Client: The target is DSM104443_00652, a UPF0102 protein from Betaproteobacteria. Where does my nanobody sit on it?

Target: MPRVATGRRTARQVDGVAAEDRAAQHLADHGLVILARNFRTRFGEVDLIARDEGTLVFVEVRRRLSSARWGGALESVGPLKQRRLVAAARIYLSRLPSEPPCRFDVVALEGEECIWVRDAFVIA

Starting nanobody: EVQLVESGGGLVQAGGSLRLFCAASGFTLSDYTVAWLRQAPGKRREWVALIEPNGRTHYADSVKDRFTISRDNAKNTVSLQMNSLKPEDTAIYFCARYDFYGRELWGQGTQVTVSS

The predicted pose of the binder on its target:
Amino acid sequence: MPRVATGRRTARQVDGVAAEDRAAQHLADHGLVILARNFRTRFGEVDLIARDEGTLVFVEVRRRLSSARWGGALESVGPLKQRRLVAAARIYLSRLPSEPPCRFDVVALEGEECIWVRDAFVIA
Amino acid sequence: EVQLVESGGGLVQAGGSLRLFCAASGFTLSDYTVAWLRQAPGKRREWVALIEPNGRTHYADSVKDRFTISRDNAKNTVSLQMNSLKPEDTAIYFCARYDFYGRELWGQGTQVTVSS
């Protein structure tokens, strides 16, 4: 079966880019500034990093199957994923001269729907 | 010294077109997210269009399909092509650059006035 990828991308990465673009557009429509995408470390990754006025926002982008009703986006980021997000976020923050307010948001996409959960969890 | 300088504002009839430019000095503009925002009299400032370092663009619903943000890396500029202008597009237009950490650099703004 031929792969769609050229270079380092797979079919899943192409699908993830489309979902990420939709999430970025949704956040931008609500006044957030997209600063960076796909910030990766050895211990975790952040899909989108944005600014909401004075607050840095670390965003996890999720795709939902249309047939799955698990209580929405609030359920979709488990403890392991949260730890990975926090690990990457702490590395990002360590590069700043001072640490601004920050939060973690989740954007869940299903078909044409986009559910944005602000402040989905806190750093422990 | 780092700065942004906007140009291209002016008076134009409804239905007309105008192109704004944002020129950067002291840094490479394509390394950063750049946005156009506008502020009409008596209203709060609103974003208009945004271009990411990877070239992705985003538009407010009110200007989608009429405005185009683009970047010229060789000239170190970002521009906003504004077509089908309406009186409600009248505002001071600002260019802003956001660094990797969300810090802002603003231009001084350029006035756009659309007469009916």

Consultant: It lies across target strands carrying Val33, Ile34, Arg37 and Arg51, and reaches helices bearing Asp21, Gln25 and Tyr92. All structures and binding outcomes here are computed, so experiments might disagree. Numbering is sequential along each chain, not an antibody scheme, and every substitution is in the binder.

Client: What about D99L with R103Y? In CDR3, Asp99 only grazes target Leu35, and Arg103 grazes target Arg51 and Pro97.

Consultant: This candidate ranks far lower than the start, with no reliable pose. Such faint contacts don't explain that; perhaps these residues support the loop's shape.

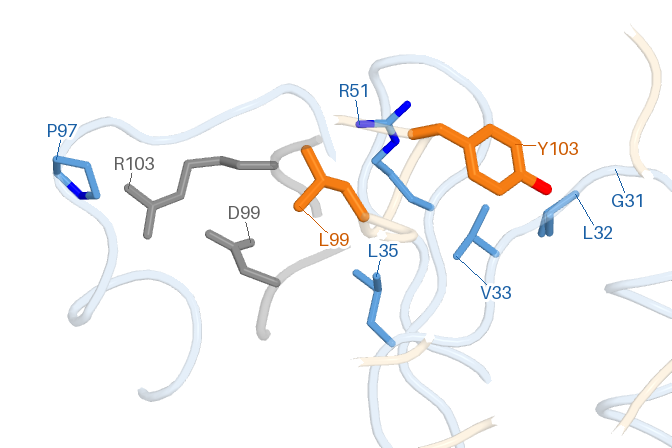
D99L and R103Y overlaid on the earlier pose near target Leu35, Arg51 and Pro97, with old side chains gray, new ones orange and target residues blue. Only one of the repeated predictions is pictured each time, with dashes for its possible hydrogen bonds; the discussion ignores those that don't recur across predictions.

Client: And T33M, R56W and Y59G? Thr33 in CDR1 hydrogen-bonds to target Ile34's backbone. In CDR2, Arg56 salt-bridges target Asp21, and Tyr59's backbone hydrogen-bonds to target Gln25.

Consultant: That is expected to be a much weaker binder, and its placement is uncertain. Methionine lacks threonine's hydroxyl and tryptophan lacks arginine's charge, but any of the three substitutions could be responsible.

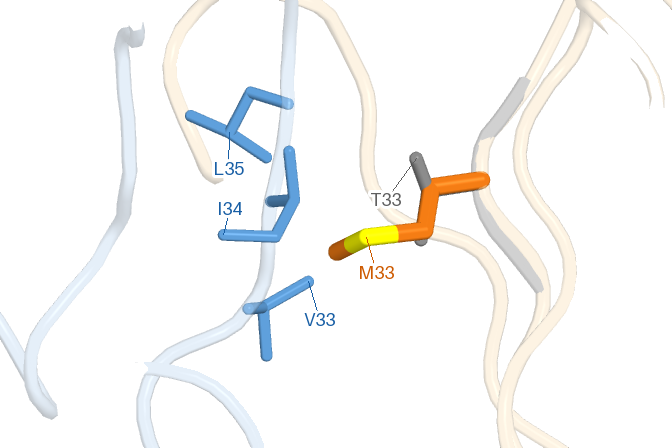
T33M overlaid on the earlier pose beside target Val33, Ile34 and Leu35.

Client: How about Y59H with F100M? Tyr59 has that bond to target Gln25, and Phe100 in CDR3 makes a backbone hydrogen bond to target Tyr92.

Consultant: It ranks higher and becomes the running best. His59 merely brushes target Gln25 and Asp29, while Met100 keeps its backbone bond and rests against target Arg95. A flexible side chain may fit this helix better, though neither substitution is isolated.

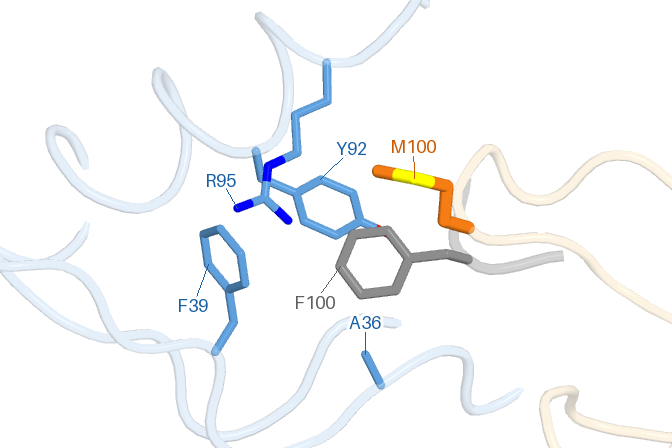
F100M with target Tyr92 and Arg95.

Client: From there, R56S, Y101F and G102F? Arg56 pairs with target Asp21. In CDR3, Tyr101 lies against target Arg95, Leu96 and Pro97, and Gly102's backbone hydrogen-bonds to target Arg51.

Consultant: The candidate underperforms badly in silico, with no dependable pose. Losing the salt bridge or crowding CDR3 could explain it.

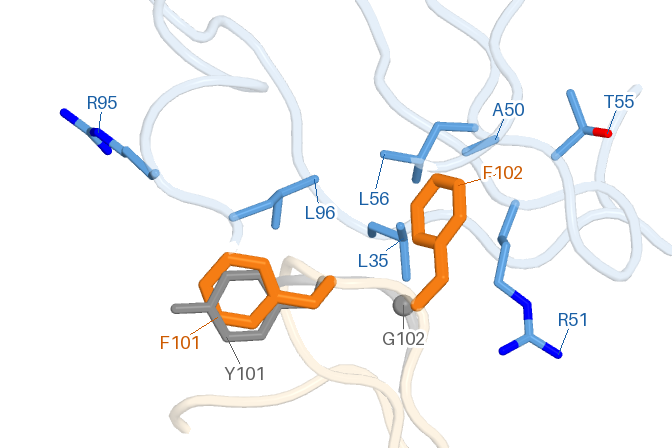
Y101F and G102F overlaid on the earlier pose near target Arg51, Arg95 and Leu96.

Client: What if Arg56 stays, and only Y101F and G102F alter those CDR3 contacts?

Consultant: It also ranks far lower and cannot be placed reliably, so the CDR3 pair suffices for the drop. I suspect G102F: Y101F removes just a hydroxyl, whereas glycine allows close approaches and backbone angles that phenylalanine resists.

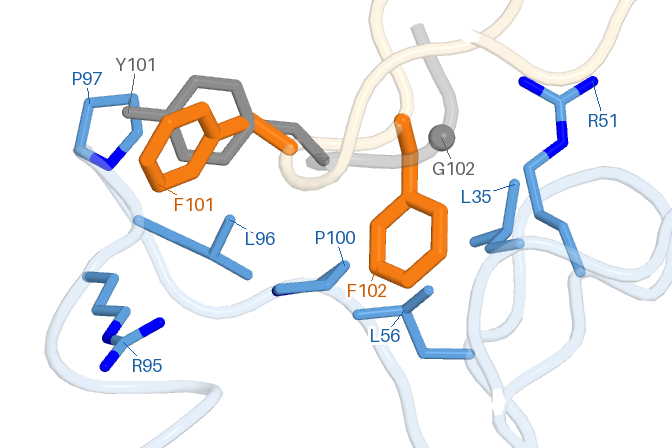
G102F and Y101F overlaid on the earlier pose near target Arg51, Leu96 and Pro97.

Client: What of R56Y, Y101D and R103K? Arg56 pairs with target Asp21 but sits near target Arg37. Tyr101 covers target Arg95 through Pro97, and Arg103 skims target Arg51.

Consultant: This is expected to be a stronger binder, and all three carry forward. Tyr56 lies against target Asp21 and Arg37, Asp101 retains target Leu96, and Lys103 grazes target Ser98. Relieving repulsion between the arginines may outweigh the lost salt bridge, and aspartate may suit its arginine-rich surroundings. Their contributions can't be separated here.

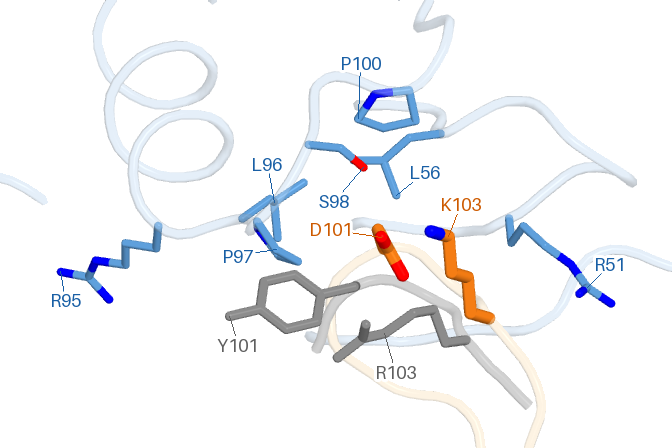
Y101D and R103K with target Arg51, Leu96 and Ser98.

Client: Consider L29F, H59Y and M100P. Leu29 in CDR1 has no lasting target contact, and His59 brushes target Gln25 and Asp29. Met100 now contacts target Tyr92 and Leu96, keeping its backbone bond.

Consultant: It ranks far below the running best. Phe29 and Tyr59 make no persistent contact. Binder Pro100 meets target Leu35, Tyr92 and Leu96 but loses the hydrogen bond, plausibly because proline has no backbone NH. Binder Asp99 gains a backbone bond to target Arg51, while binder Tyr98 loses that arginine and Asp101 loses target Leu96, suggesting a costly loop rearrangement.

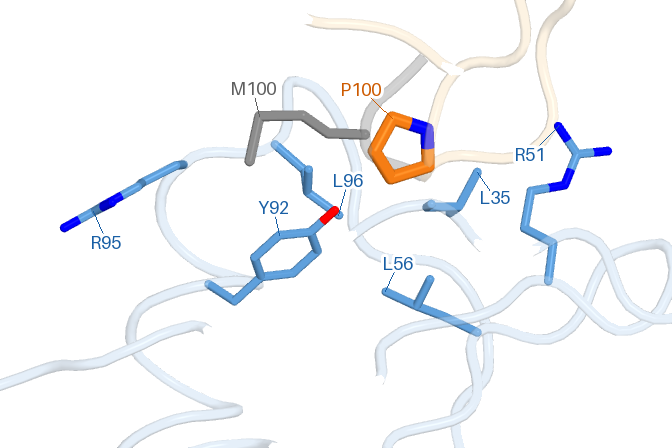
M100P with target Leu35, Tyr92 and Leu96.

Client: And restoring two tyrosines, with H59Y and D101Y? His59 skims target Gln25 and Asp29, and Asp101 touches target Leu96.

Consultant: That underperforms in silico. Tyr59 makes the same faint contacts, and Tyr101 adds target Pro97, so contacts don't explain the decline. Aspartate's charge, the histidine or both may be useful.

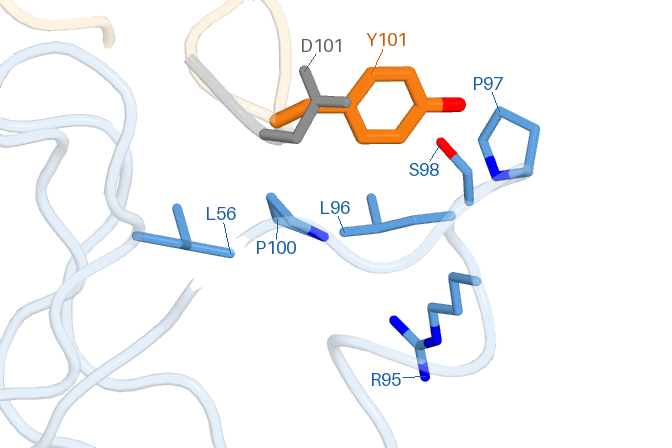
D101Y with target Arg95, Leu96 and Pro97.

Client: What does Y98S do alone? Tyr98 in CDR3 rests on target Val33 and Arg51.

Consultant: It is expected to give a far weaker binder, with no trustworthy pose. Serine is probably too small to replace a ring spanning the valine and the arginine's long side chain.

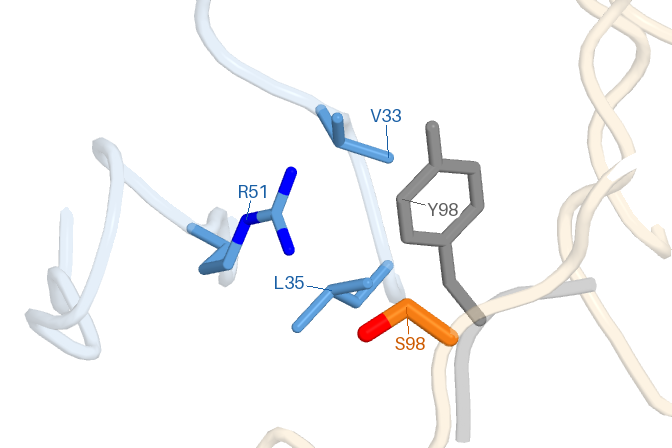
Y98S overlaid on the earlier pose beside target Val33, Leu35 and Arg51.

Client: How do P53M, D101Q and G102W fare? Pro53 in CDR2 grazes target Leu35, Asp101 touches target Leu96, and Gly102 bonds to target Arg51.

Consultant: They rank much lower, and the pose is unresolved. Bulk at binder position 102 is again a suspect, though it isn't isolated.

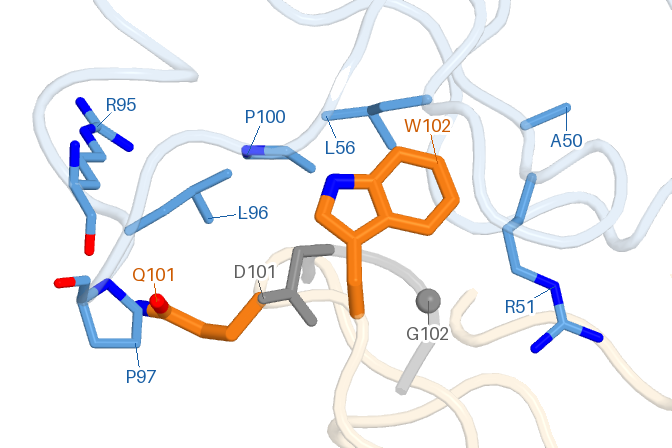
G102W and D101Q overlaid on the earlier pose near target Arg51, Leu56 and Leu96.

Client: And T33V, L50R and T57L? Thr33 bonds to target Ile34's backbone. In CDR2, Leu50 currently has no stable contact, and Thr57 brushes target Gln25.

Consultant: This candidate underperforms heavily in silico, without a convincing placement. Valine has threonine's shape but no hydroxyl for hydrogen bonding, and arginine may bring charge too near hydrophobic target Val33. The cause remains open.

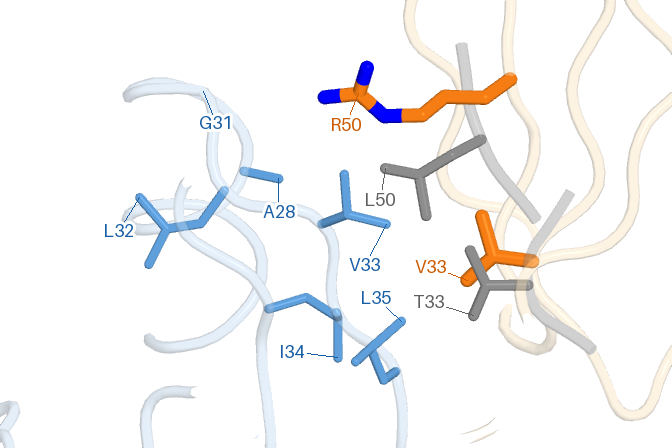
T33V and L50R with target Ala28, Val33 and Ile34.

Client: What about Y56R, M100Y and G102W? Tyr56 contacts target Asp21 and Arg37, Met100 contacts target Tyr92 and Leu96, and Gly102 bonds to target Arg51.

Consultant: It ranks far lower, with no reliable pose. Every candidate placing an aromatic residue at binder position 102 shares that result, although restored arginine repulsion or the bulkier Tyr100 could contribute.

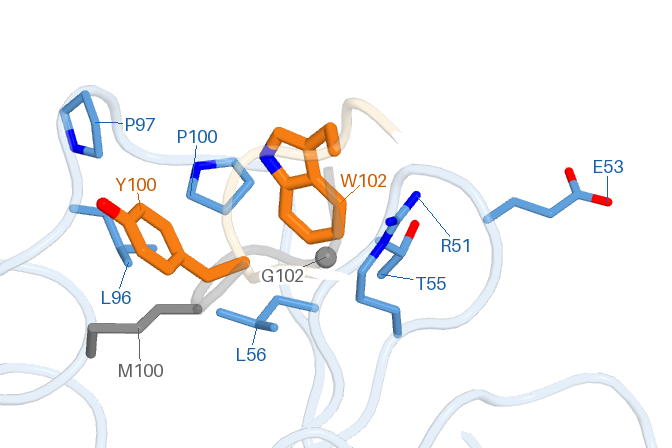
M100Y and G102W with target Arg51, Leu56 and Leu96.

Client: Then E52F, M100L and D101I? Glu52 in CDR2 lies against target Ile34 and salt-bridges target Arg37. Met100 bonds to target Tyr92 and, like Asp101, touches target Leu96.

Consultant: A much weaker binder is expected, and its position is uncertain. Removing two negative charges from a binder facing several arginines, and the salt bridge with them, is a plausible cause.

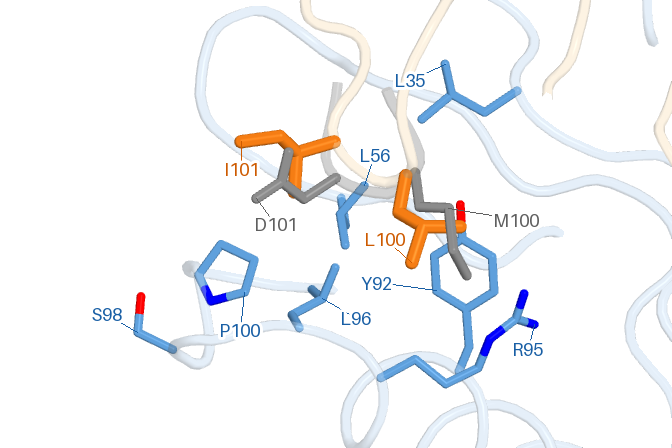
M100L and D101I with target Tyr92, Arg95 and Leu96.

Client: Suppose Y98W enlarges the ring that rests on target Val33 and Arg51?

Consultant: That ranks far lower, and no clear pose emerges. Together with the serine result, it suggests this spot needs a side chain of about tyrosine's size.

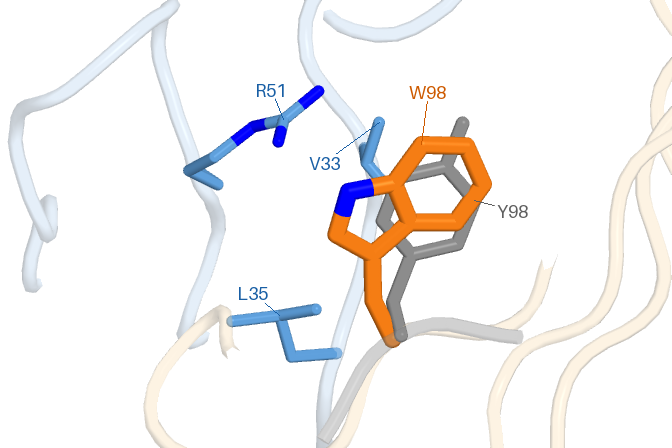
Y98W overlaid on the earlier pose beside target Val33, Leu35 and Arg51.

Client: And P53M by itself, where proline only grazes target Leu35?

Consultant: It outperforms the running best in silico and is kept. Met53 settles against target Ala36, probably reaching a nonpolar surface that proline cannot. The earlier drop involving P53M therefore likely reflects its companion substitutions.

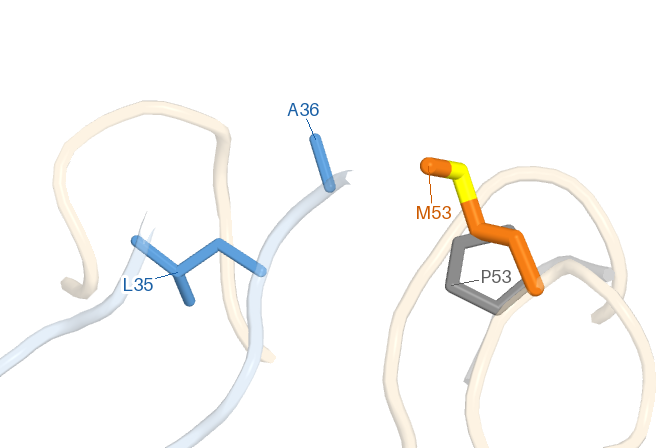
P53M with target Leu35 and Ala36.

Client: What about L50A, Y98F and D101S? Leu50 now contacts target Val33, Tyr98 covers target Val33, Leu35 and Arg51, and Asp101 touches target Leu96.

Consultant: It ranks about level, so the running best stays. Ala50 loses its contact, while binder Thr33 picks up target Val33. Phe98 retains target Val33 and Arg51, and Ser101 retains target Leu96. The tyrosine's hydroxyl and the aspartate's charge seem dispensable in this combination, though effects could cancel.

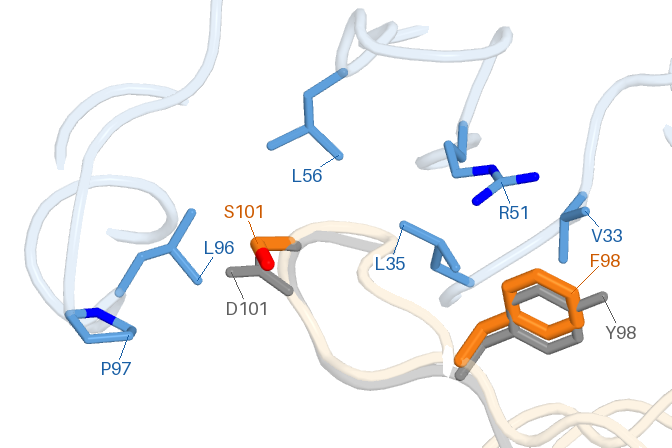
Y98F and D101S with target Val33, Arg51 and Leu96.

Client: Which design is best overall?

Consultant: The one carrying P53M, R56Y, Y59H, F100M, Y101D and R103K. It ranks far higher than the start, and its interface is predicted with confidence.

Final nanobody: EVQLVESGGGLVQAGGSLRLFCAASGFTLSDYTVAWLRQAPGKRREWVALIEMNGYTHHADSVKDRFTISRDNAKNTVSLQMNSLKPEDTAIYFCARYDMDGKELWGQGTQVTVSS

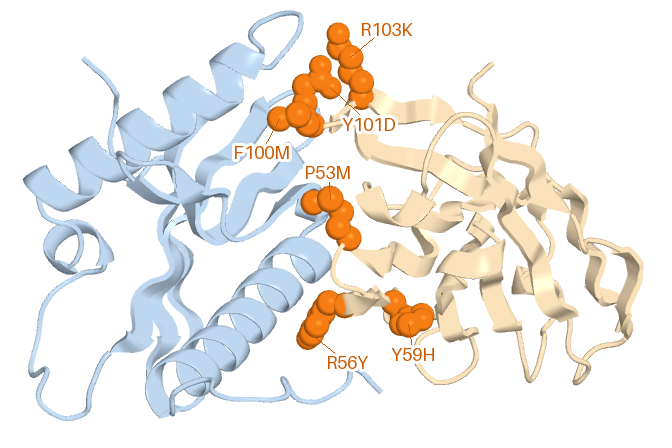
The final complex, with the target pale blue, the binder pale orange and side chains differing from the start as orange spheres.

Client: So what does this target want from a binder?

Consultant: Along the strands, the predictions favor a hydrogen-bonding Thr33 facing target Ile34, an acidic Glu52 facing target Arg37, and a nonpolar Met53 reaching target Ala36. Binder position 98 suits a single aromatic ring over target Val33 and Arg51. On the helices, the favored design has uncharged Tyr56 against target Asp21, His58 bonding to target Gln25, and flexible Met100 with its backbone free to bond to target Tyr92. Small polar residues appear to suit binder position 101.

The predictions argue against serine or tryptophan at binder position 98. Less directly, since those substitutions come in groups, they discourage proline at 100, bulk in place of Gly102, and making both Asp99 and position 103 hydrophobic.